The starting design is a 115-residue nanobody (VHH) that sits against a largely helical face of its target, a bacterial DUF3303 domain-containing protein, using all three CDRs and part of its framework. Every structure and effect described here is computed, with each design judged at its predicted interface, and none is measured.

Target sequence: MGLVVAPVLKGMEEEWKNWILKMKGEKKKDWDELNKRYSLTRHDVWAVETPNGLMAVVLHEGPGAESFMHDVAVSDHPIDILMKENIEKCHGMDMNAPPSGPMPEKLI

Starting design: QVQLQESGGGLVQAGGSLRLSCAVSGITVSTTSMYWYRQAPGKQRELVAIISKKGYLDYADSAKGRFTISRDNTKNTVYLQMDNLKPEDTAVYYCNAFVKKENYWGQGTQVTVSS

Modelled complex:
Amino acid sequence: MGLVVAPVLKGMEEEWKNWILKMKGEKKKDWDELNKRYSLTRHDVWAVETPNGLMAVVLHEGPGAESFMHDVAVSDHPIDILMKENIEKCHGMDMNAPPSGPMPEKLI
Amino acid sequence: QVQLQESGGGLVQAGGSLRLSCAVSGITVSTTSMYWYRQAPGKQRELVAIISKKGYLDYADSAKGRFTISRDNTKNTVYLQMDNLKPEDTAVYYCNAFVKKENYWGQGTQVTVSS
Repeated sequence: MGLVVAPVLKGMEEEWKNWILKMKGEKKKDWDELNKRYSLTRHDVWAVETPNGLMAVVLHEGPGAESFMHDVAVSDHPIDILMKENIEKCHGMDMNAPPSGPMPEKLI
Repeated sequence: QVQLQESGGGLVQAGGSLRLSCAVSGITVSTTSMYWYRQAPGKQRELVAIISKKGYLDYADSAKGRFTISRDNTKNTVYLQMDNLKPEDTAVYYCNAFVKKENYWGQGTQVTVSS
């Protein structure tokens, strides 16, 4: 299981939400195929408004969940590339760099 | 030093076409993800089109089927072909690159579509 909590950069909120909604709609087949390729039984995305801005909360479950962020980082699959570009631009992350902080701790 | 300069905007009647150009220096367009955004008066800047560093394309719903992003590697230039223009396409159009966590923007080019 993997939980990702990442701020959405100021000014990128609509772009981030629109891309996520595109995965729910016109790119739904690509999203489902991505989840199968990485053995994800759950891939959920929430938007959380906070006093400090918009936060994305993403849950990965399944046999591939622990390695997903590493595996997708080296992928050349078309939808994976578009997803990584959205992540880098909307969250200010470098998908090829080491994680920049501690991962969320699961207590229960 | 990354620099982007847009051109090709202007006044056009509804149903017409324009081709925007973005001359790029300091980076190589063939290996960099390039973007077109637009900003209408009183609205936030919105994404219009993407050409990824691997050459994959994507478009905003409002642009799909009417706009085409492309690049010319010999001129290090990115284009936005805009067909069947509508008054709601009136905006300043910006070229954008995102490199090593930094956004680079051009000055923008005005597109005005009259009915």

Numbering runs sequentially along each chain rather than following an antibody scheme. The binder's Y35, N96, F98 and N103 gather around the target's K89, while S33 and the backbone of K53 hydrogen-bond to the target's E85. In CDR2, Y56 covers the target's P78 and I81, and D58 pairs with the target's K22 and K27. Framework residues Y37 and L47 lie against the target's E15. Each mutant is made from, and compared with, the best design so far, called the incumbent.

If D to E at position 58 is made in CDR2, binding to the target is likely to be poorer. The binder's D58 forms salt bridges with the target's K22 and K27, close to the target's like-charged E26. Glutamate keeps the charge but reaches one carbon farther, and the mutant cannot be placed reliably on the target. The acid's exact position probably matters among these mixed charges.

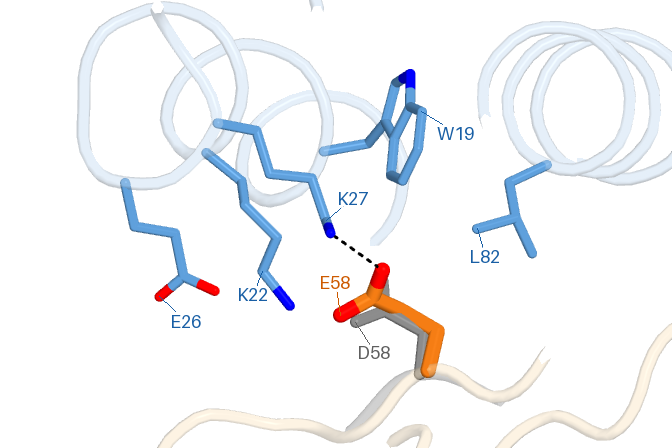
D to E at position 58 near the target's K22, E26 and K27, with the old side chain gray, the new one orange and target residues blue. In every panel, a dashed line is a polar contact in that particular model; only those that persist from model to model count as bonds in the text.

The variant with D to H at position 58 is predicted to lose affinity for the target. Histidine is bulkier and mostly neutral, so it is a weak partner for the target's lysines, and no dependable complex emerges. With both replacements falling short, this site appears to favor a side chain that is both short and acidic.

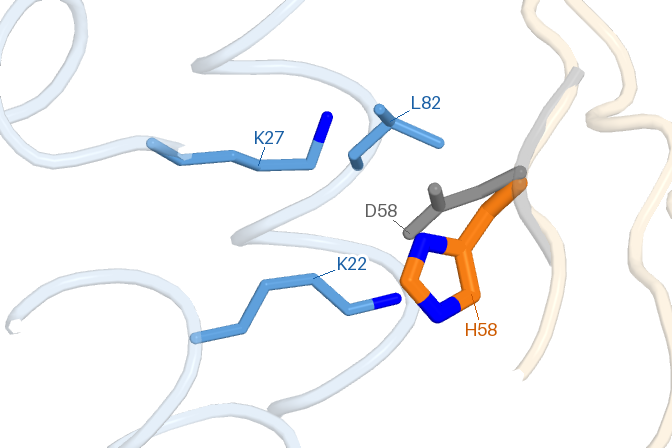
D to H at position 58, laid onto the earlier design's pose, with the target's K22, K27 and L82.

A CDR2 edit, Y to H at position 59 in the binder, leaves predicted binding about as it is. This residue hydrogen-bonds to the target's K22 through its backbone, both before and after the edit. That likely explains why the choice of ring matters little. The incumbent keeps Y59.

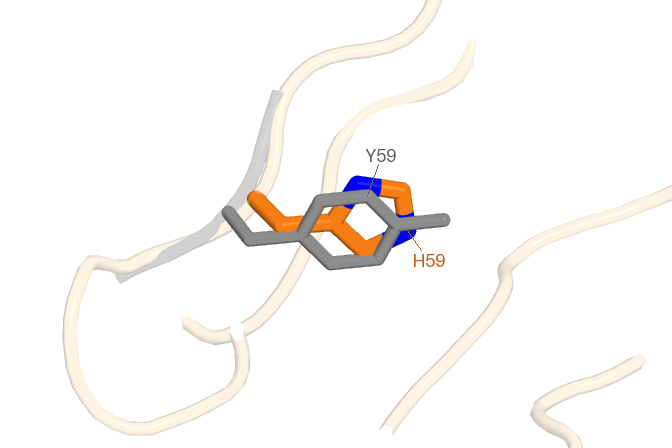
Y to H at position 59, with no target residue close enough to be drawn.

If Y to F at position 35 is made in CDR1, binding is likely to be poorer. The binder's Y35 rests against the target's K89. Phenylalanine keeps the ring and drops only the hydroxyl, yet the binding mode becomes uncertain. Y35 shows no hydrogen bond to the target, so its contacts do not explain the loss.

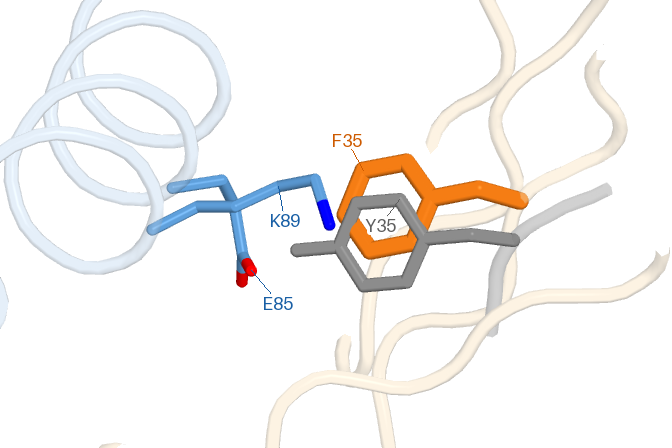
Y to F at position 35, beside the target's E85 and K89.

The variant with N to Y at position 96, in CDR3, is expected to lose affinity. The binder's N96 hydrogen-bonds to the target's K89, whose amine suits a small amide partner. With tyrosine there is no convincing arrangement of the two proteins. A large ring may break that bond or crowd the other binder residues around the lysine.

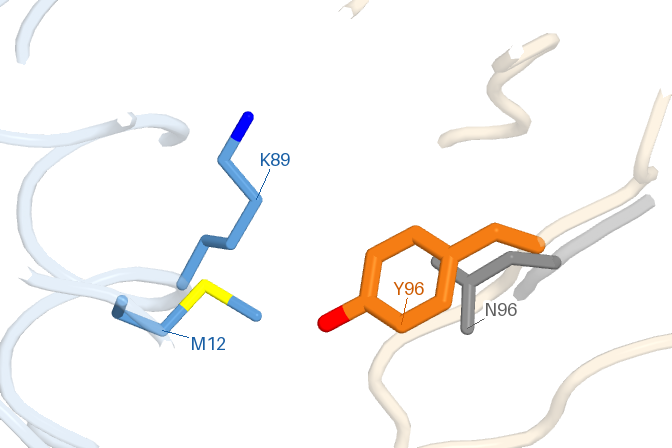
N to Y at position 96, near the target's M12 and K89.

Back in CDR1, Y to H at position 35 in the binder weakens predicted binding. Histidine offers a smaller, more polar ring where tyrosine meets the target's K89, and the mutant's position on the target is unresolved. Aromatic character alone does not seem enough to stand in for tyrosine in this design.

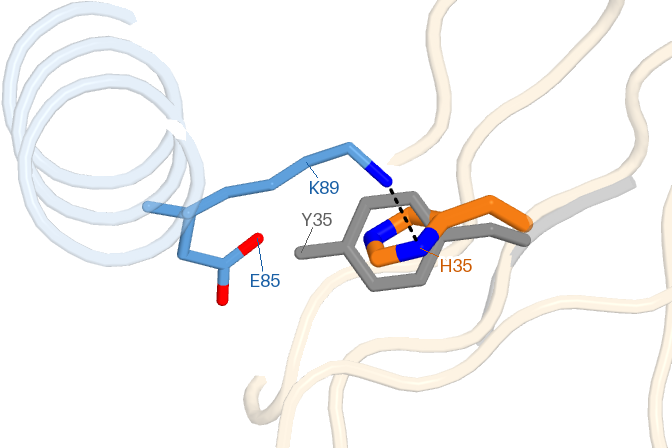
Y to H at position 35, with the target's E85 and K89.

If Y to I at position 35 is made, binding is likely to be poorer. A branched hydrocarbon could in principle lie along the carbon chain of the target's K89, as tyrosine does, but this mutant also lacks a trustworthy fit. Simple hydrophobicity is apparently no substitute, and the starting design remains the incumbent.

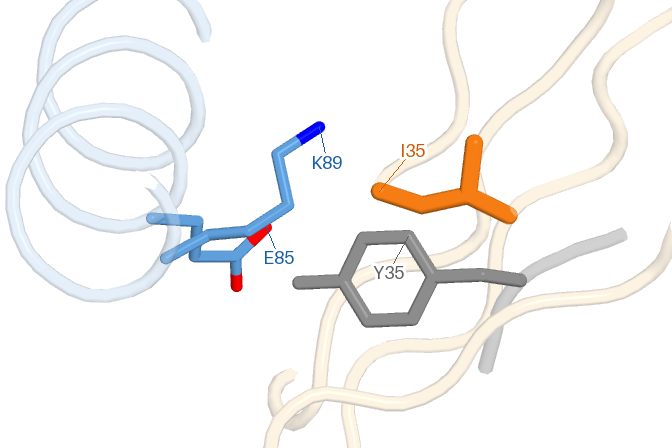
Y to I at position 35, next to the target's E85 and K89.

The variant with S to R at position 33, in CDR1, is predicted to gain affinity. Serine offers only a hydrogen bond to the target's E85. Arginine bonds to the backbone of E85, lies along both E85 and E88, and forms a salt bridge with E88. A long, positive side chain plausibly suits these acids on neighboring turns of the target's helix.

Elsewhere, the binder's Y56 gains contact with the target's L82 and the binder's K101 bonds to the backbone of the target's G92, although the binder's K64 comes near the target's like-charged K22. This mutant becomes the incumbent, and R33 is carried forward.

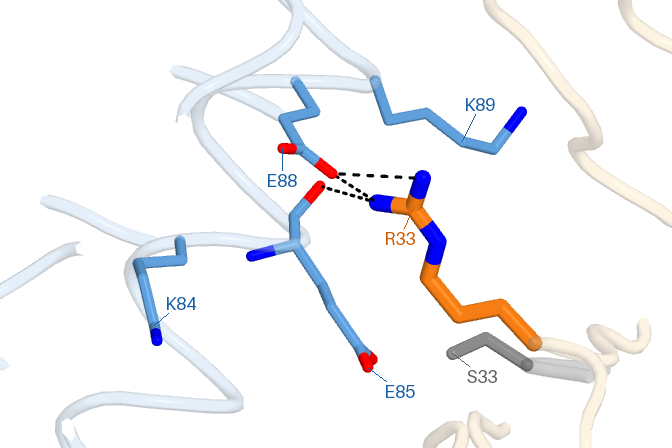
S to R at position 33, among the target's K84, E85, E88 and K89.

A CDR2 edit, S to G at position 52 in the binder, greatly weakens predicted binding. S52 only grazes the target's I81, L82 and E85, yet with glycine the complex is no longer well defined. Such light contact hardly accounts for the loss. Serine may help hold the shape of the loop, which glycine would loosen.

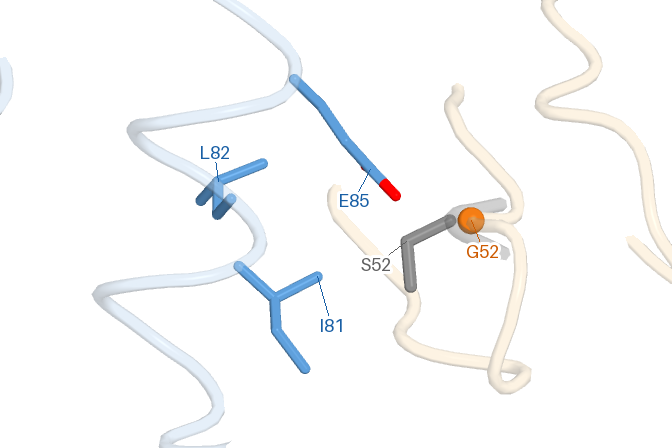
S to G at position 52, facing the target's I81, L82 and E85.

If Y to N at position 56 is made in CDR2, binding is likely to be far poorer. The binder's Y56 spreads over the target's P78, I81 and L82, a nonpolar patch on a mostly charged face. The asparagine mutant has no reliable placement. Its short, polar side chain may cover too little of the patch in this design.

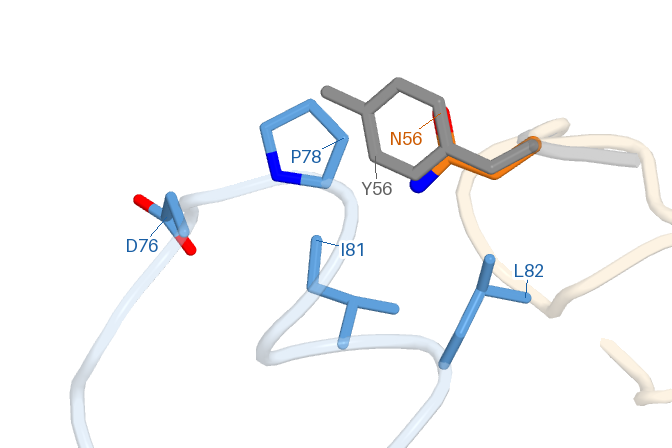
Y to N at position 56, with the target's D76, P78, I81 and L82.

The variant with S to L at position 52 is expected to lose a great deal of affinity. Leucine might seem a natural partner for the target's nearby I81 and L82, but no credible binding mode results. Since both removing and enlarging the side chain are costly, serine probably fits a tight space or supports the loop's conformation.

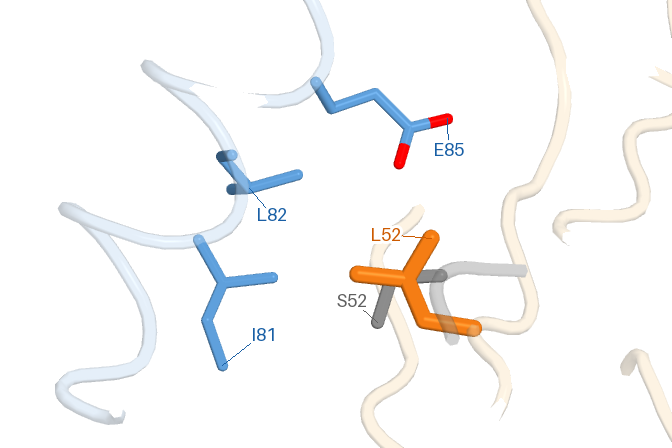
S to L at position 52, beside the target's I81, L82 and E85.

In CDR3, F to V at position 98 in the binder sharply weakens predicted binding. The ring of F98 lies against the target's E88 and K89, whose long side chains offer carbon surface beneath their charged tips. Valine is hydrophobic too, but probably too short to span them, and how the mutant docks is left in doubt.

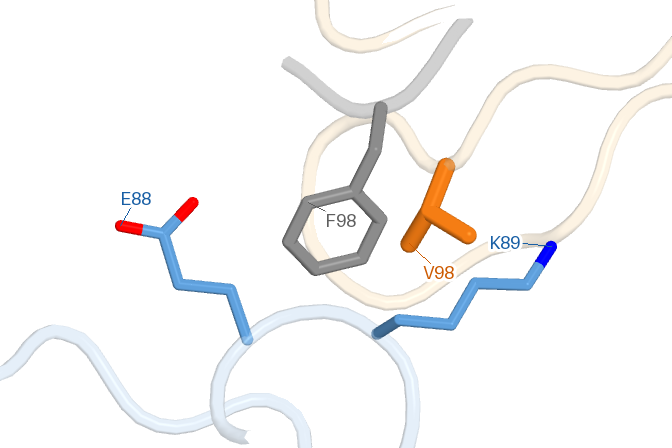
F to V at position 98, near the target's E88 and K89.

If K to S at position 53 is made in CDR2, binding is likely to be far better. Lysine engages the target's E85 only through its backbone, with no salt bridge despite the opposite charges. Serine keeps that backbone bond and adds a hydrogen bond from its side chain. A short hydroxyl seems better placed for this carboxylate than a long, flexible amine.

The binder's R33 loses its close packing with the target's E88 but retains the salt bridge. The binder's K101 gives up its bond to the target's G92 and gains contact with the target's D94. This mutant, carrying R33 and S53, becomes the incumbent.

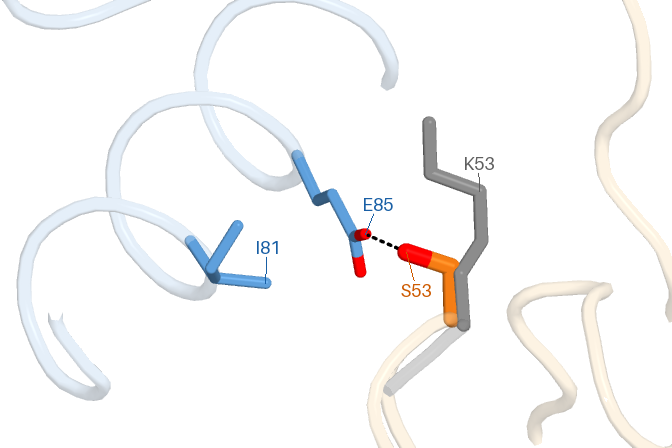
K to S at position 53, with the target's I81 and E85.

The variant with R to Q at position 33 is predicted to lose affinity. Glutamine still lies along the target's E85, but trades the salt bridge with E88 for a hydrogen bond to the target's N86. Contacts also shift elsewhere. Gains include a bond from the binder's Y35 to the target's N86, while the binder's Y37 and Y56 lose their hold on the target's K89 and I81, respectively. As both serine and glutamine trail arginine, the charge pairing probably matters.

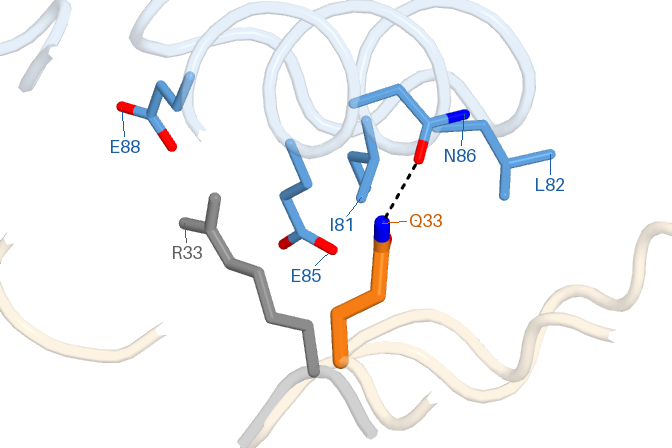
R to Q at position 33, with the target's E85, N86 and E88.

A CDR2 edit, S to F at position 53 in the binder, greatly weakens predicted binding. Phenylalanine cannot make serine's side-chain hydrogen bond to the target's E85, and the mutant finds no clear seat on the target. Serine's lead over both lysine and phenylalanine suggests a site suited to a small hydrogen-bond donor.

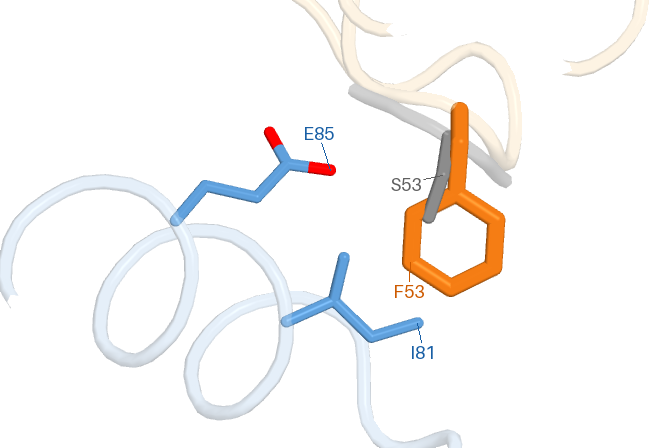
S to F at position 53, next to the target's I81 and E85.

If Y to N at position 35 is made, binding is likely to be comparable. Asparagine only brushes the target's K89, while the binder's R33 gains a hydrogen bond to the target's N86 and the binder's D58 meets the target's L82. The ring is thus dispensable here, although phenylalanine, histidine and isoleucine all fare worse in the starting design. R33 and S53 may make the interface more forgiving, or asparagine may simply fit better, and these mutants cannot separate the two explanations. The incumbent keeps Y35.

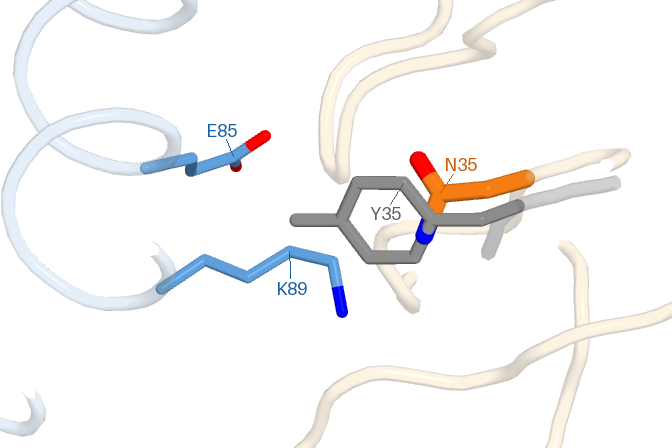
Y to N at position 35, with the target's E85 and K89.

The variant with Y to E at position 56 is expected to keep roughly the affinity of the incumbent. Glutamate loses contact with the target's I81 but still lies against P78 and L82, presumably through its carbon chain. Its extra length may explain why it is tolerated where asparagine is not, though the asparagine mutant also lacks S53. The incumbent keeps Y56.

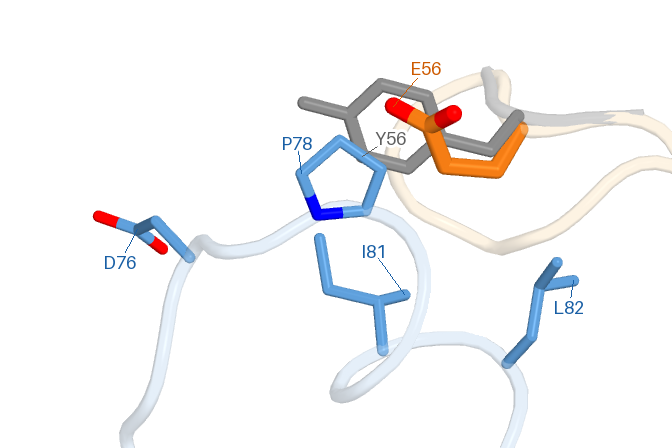
Y to E at position 56, near the target's D76, P78, I81 and L82.

The best design overall carries S to R at position 33 and K to S at position 53. It is predicted to bind far better than the starting design, and its interface is modelled with confidence.

Final design: QVQLQESGGGLVQAGGSLRLSCAVSGITVSTTRMYWYRQAPGKQRELVAIISSKGYLDYADSAKGRFTISRDNTKNTVYLQMDNLKPEDTAVYYCNAFVKKENYWGQGTQVTVSS

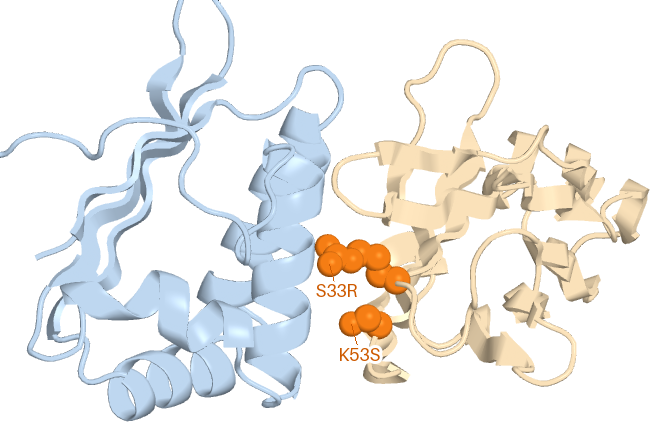
The whole final complex, with the target pale blue, the binder pale orange and the side chains that differ from the start as orange spheres.

Against this target, the predictions favor a binder that closely complements the helix bearing E85, E88 and K89. Binder position 33 does best with a long, positive side chain that reaches the target's E88, and position 53 with a small hydroxyl that bonds to the target's E85. Around the target's K89, they favor a broad ring at binder position 98 and a compact amide at 96. Away from that helix, they favor a short acid at binder position 58 for the target's K22 and K27.

There appears to be some latitude at binder position 59, which binds through its backbone. With R33 and S53 present, position 35 accepts tyrosine or asparagine, and position 56 accepts tyrosine or glutamate, both able to reach the target's P78 and L82. The predictions argue against replacing the binder's S52 with glycine or leucine, adding bulk at 53 or 96, shrinking F98, lengthening or neutralizing D58, and removing the charge at 33. Asparagine at 56 and phenylalanine, histidine or isoleucine at 35 are also disfavored in the designs where they are tried.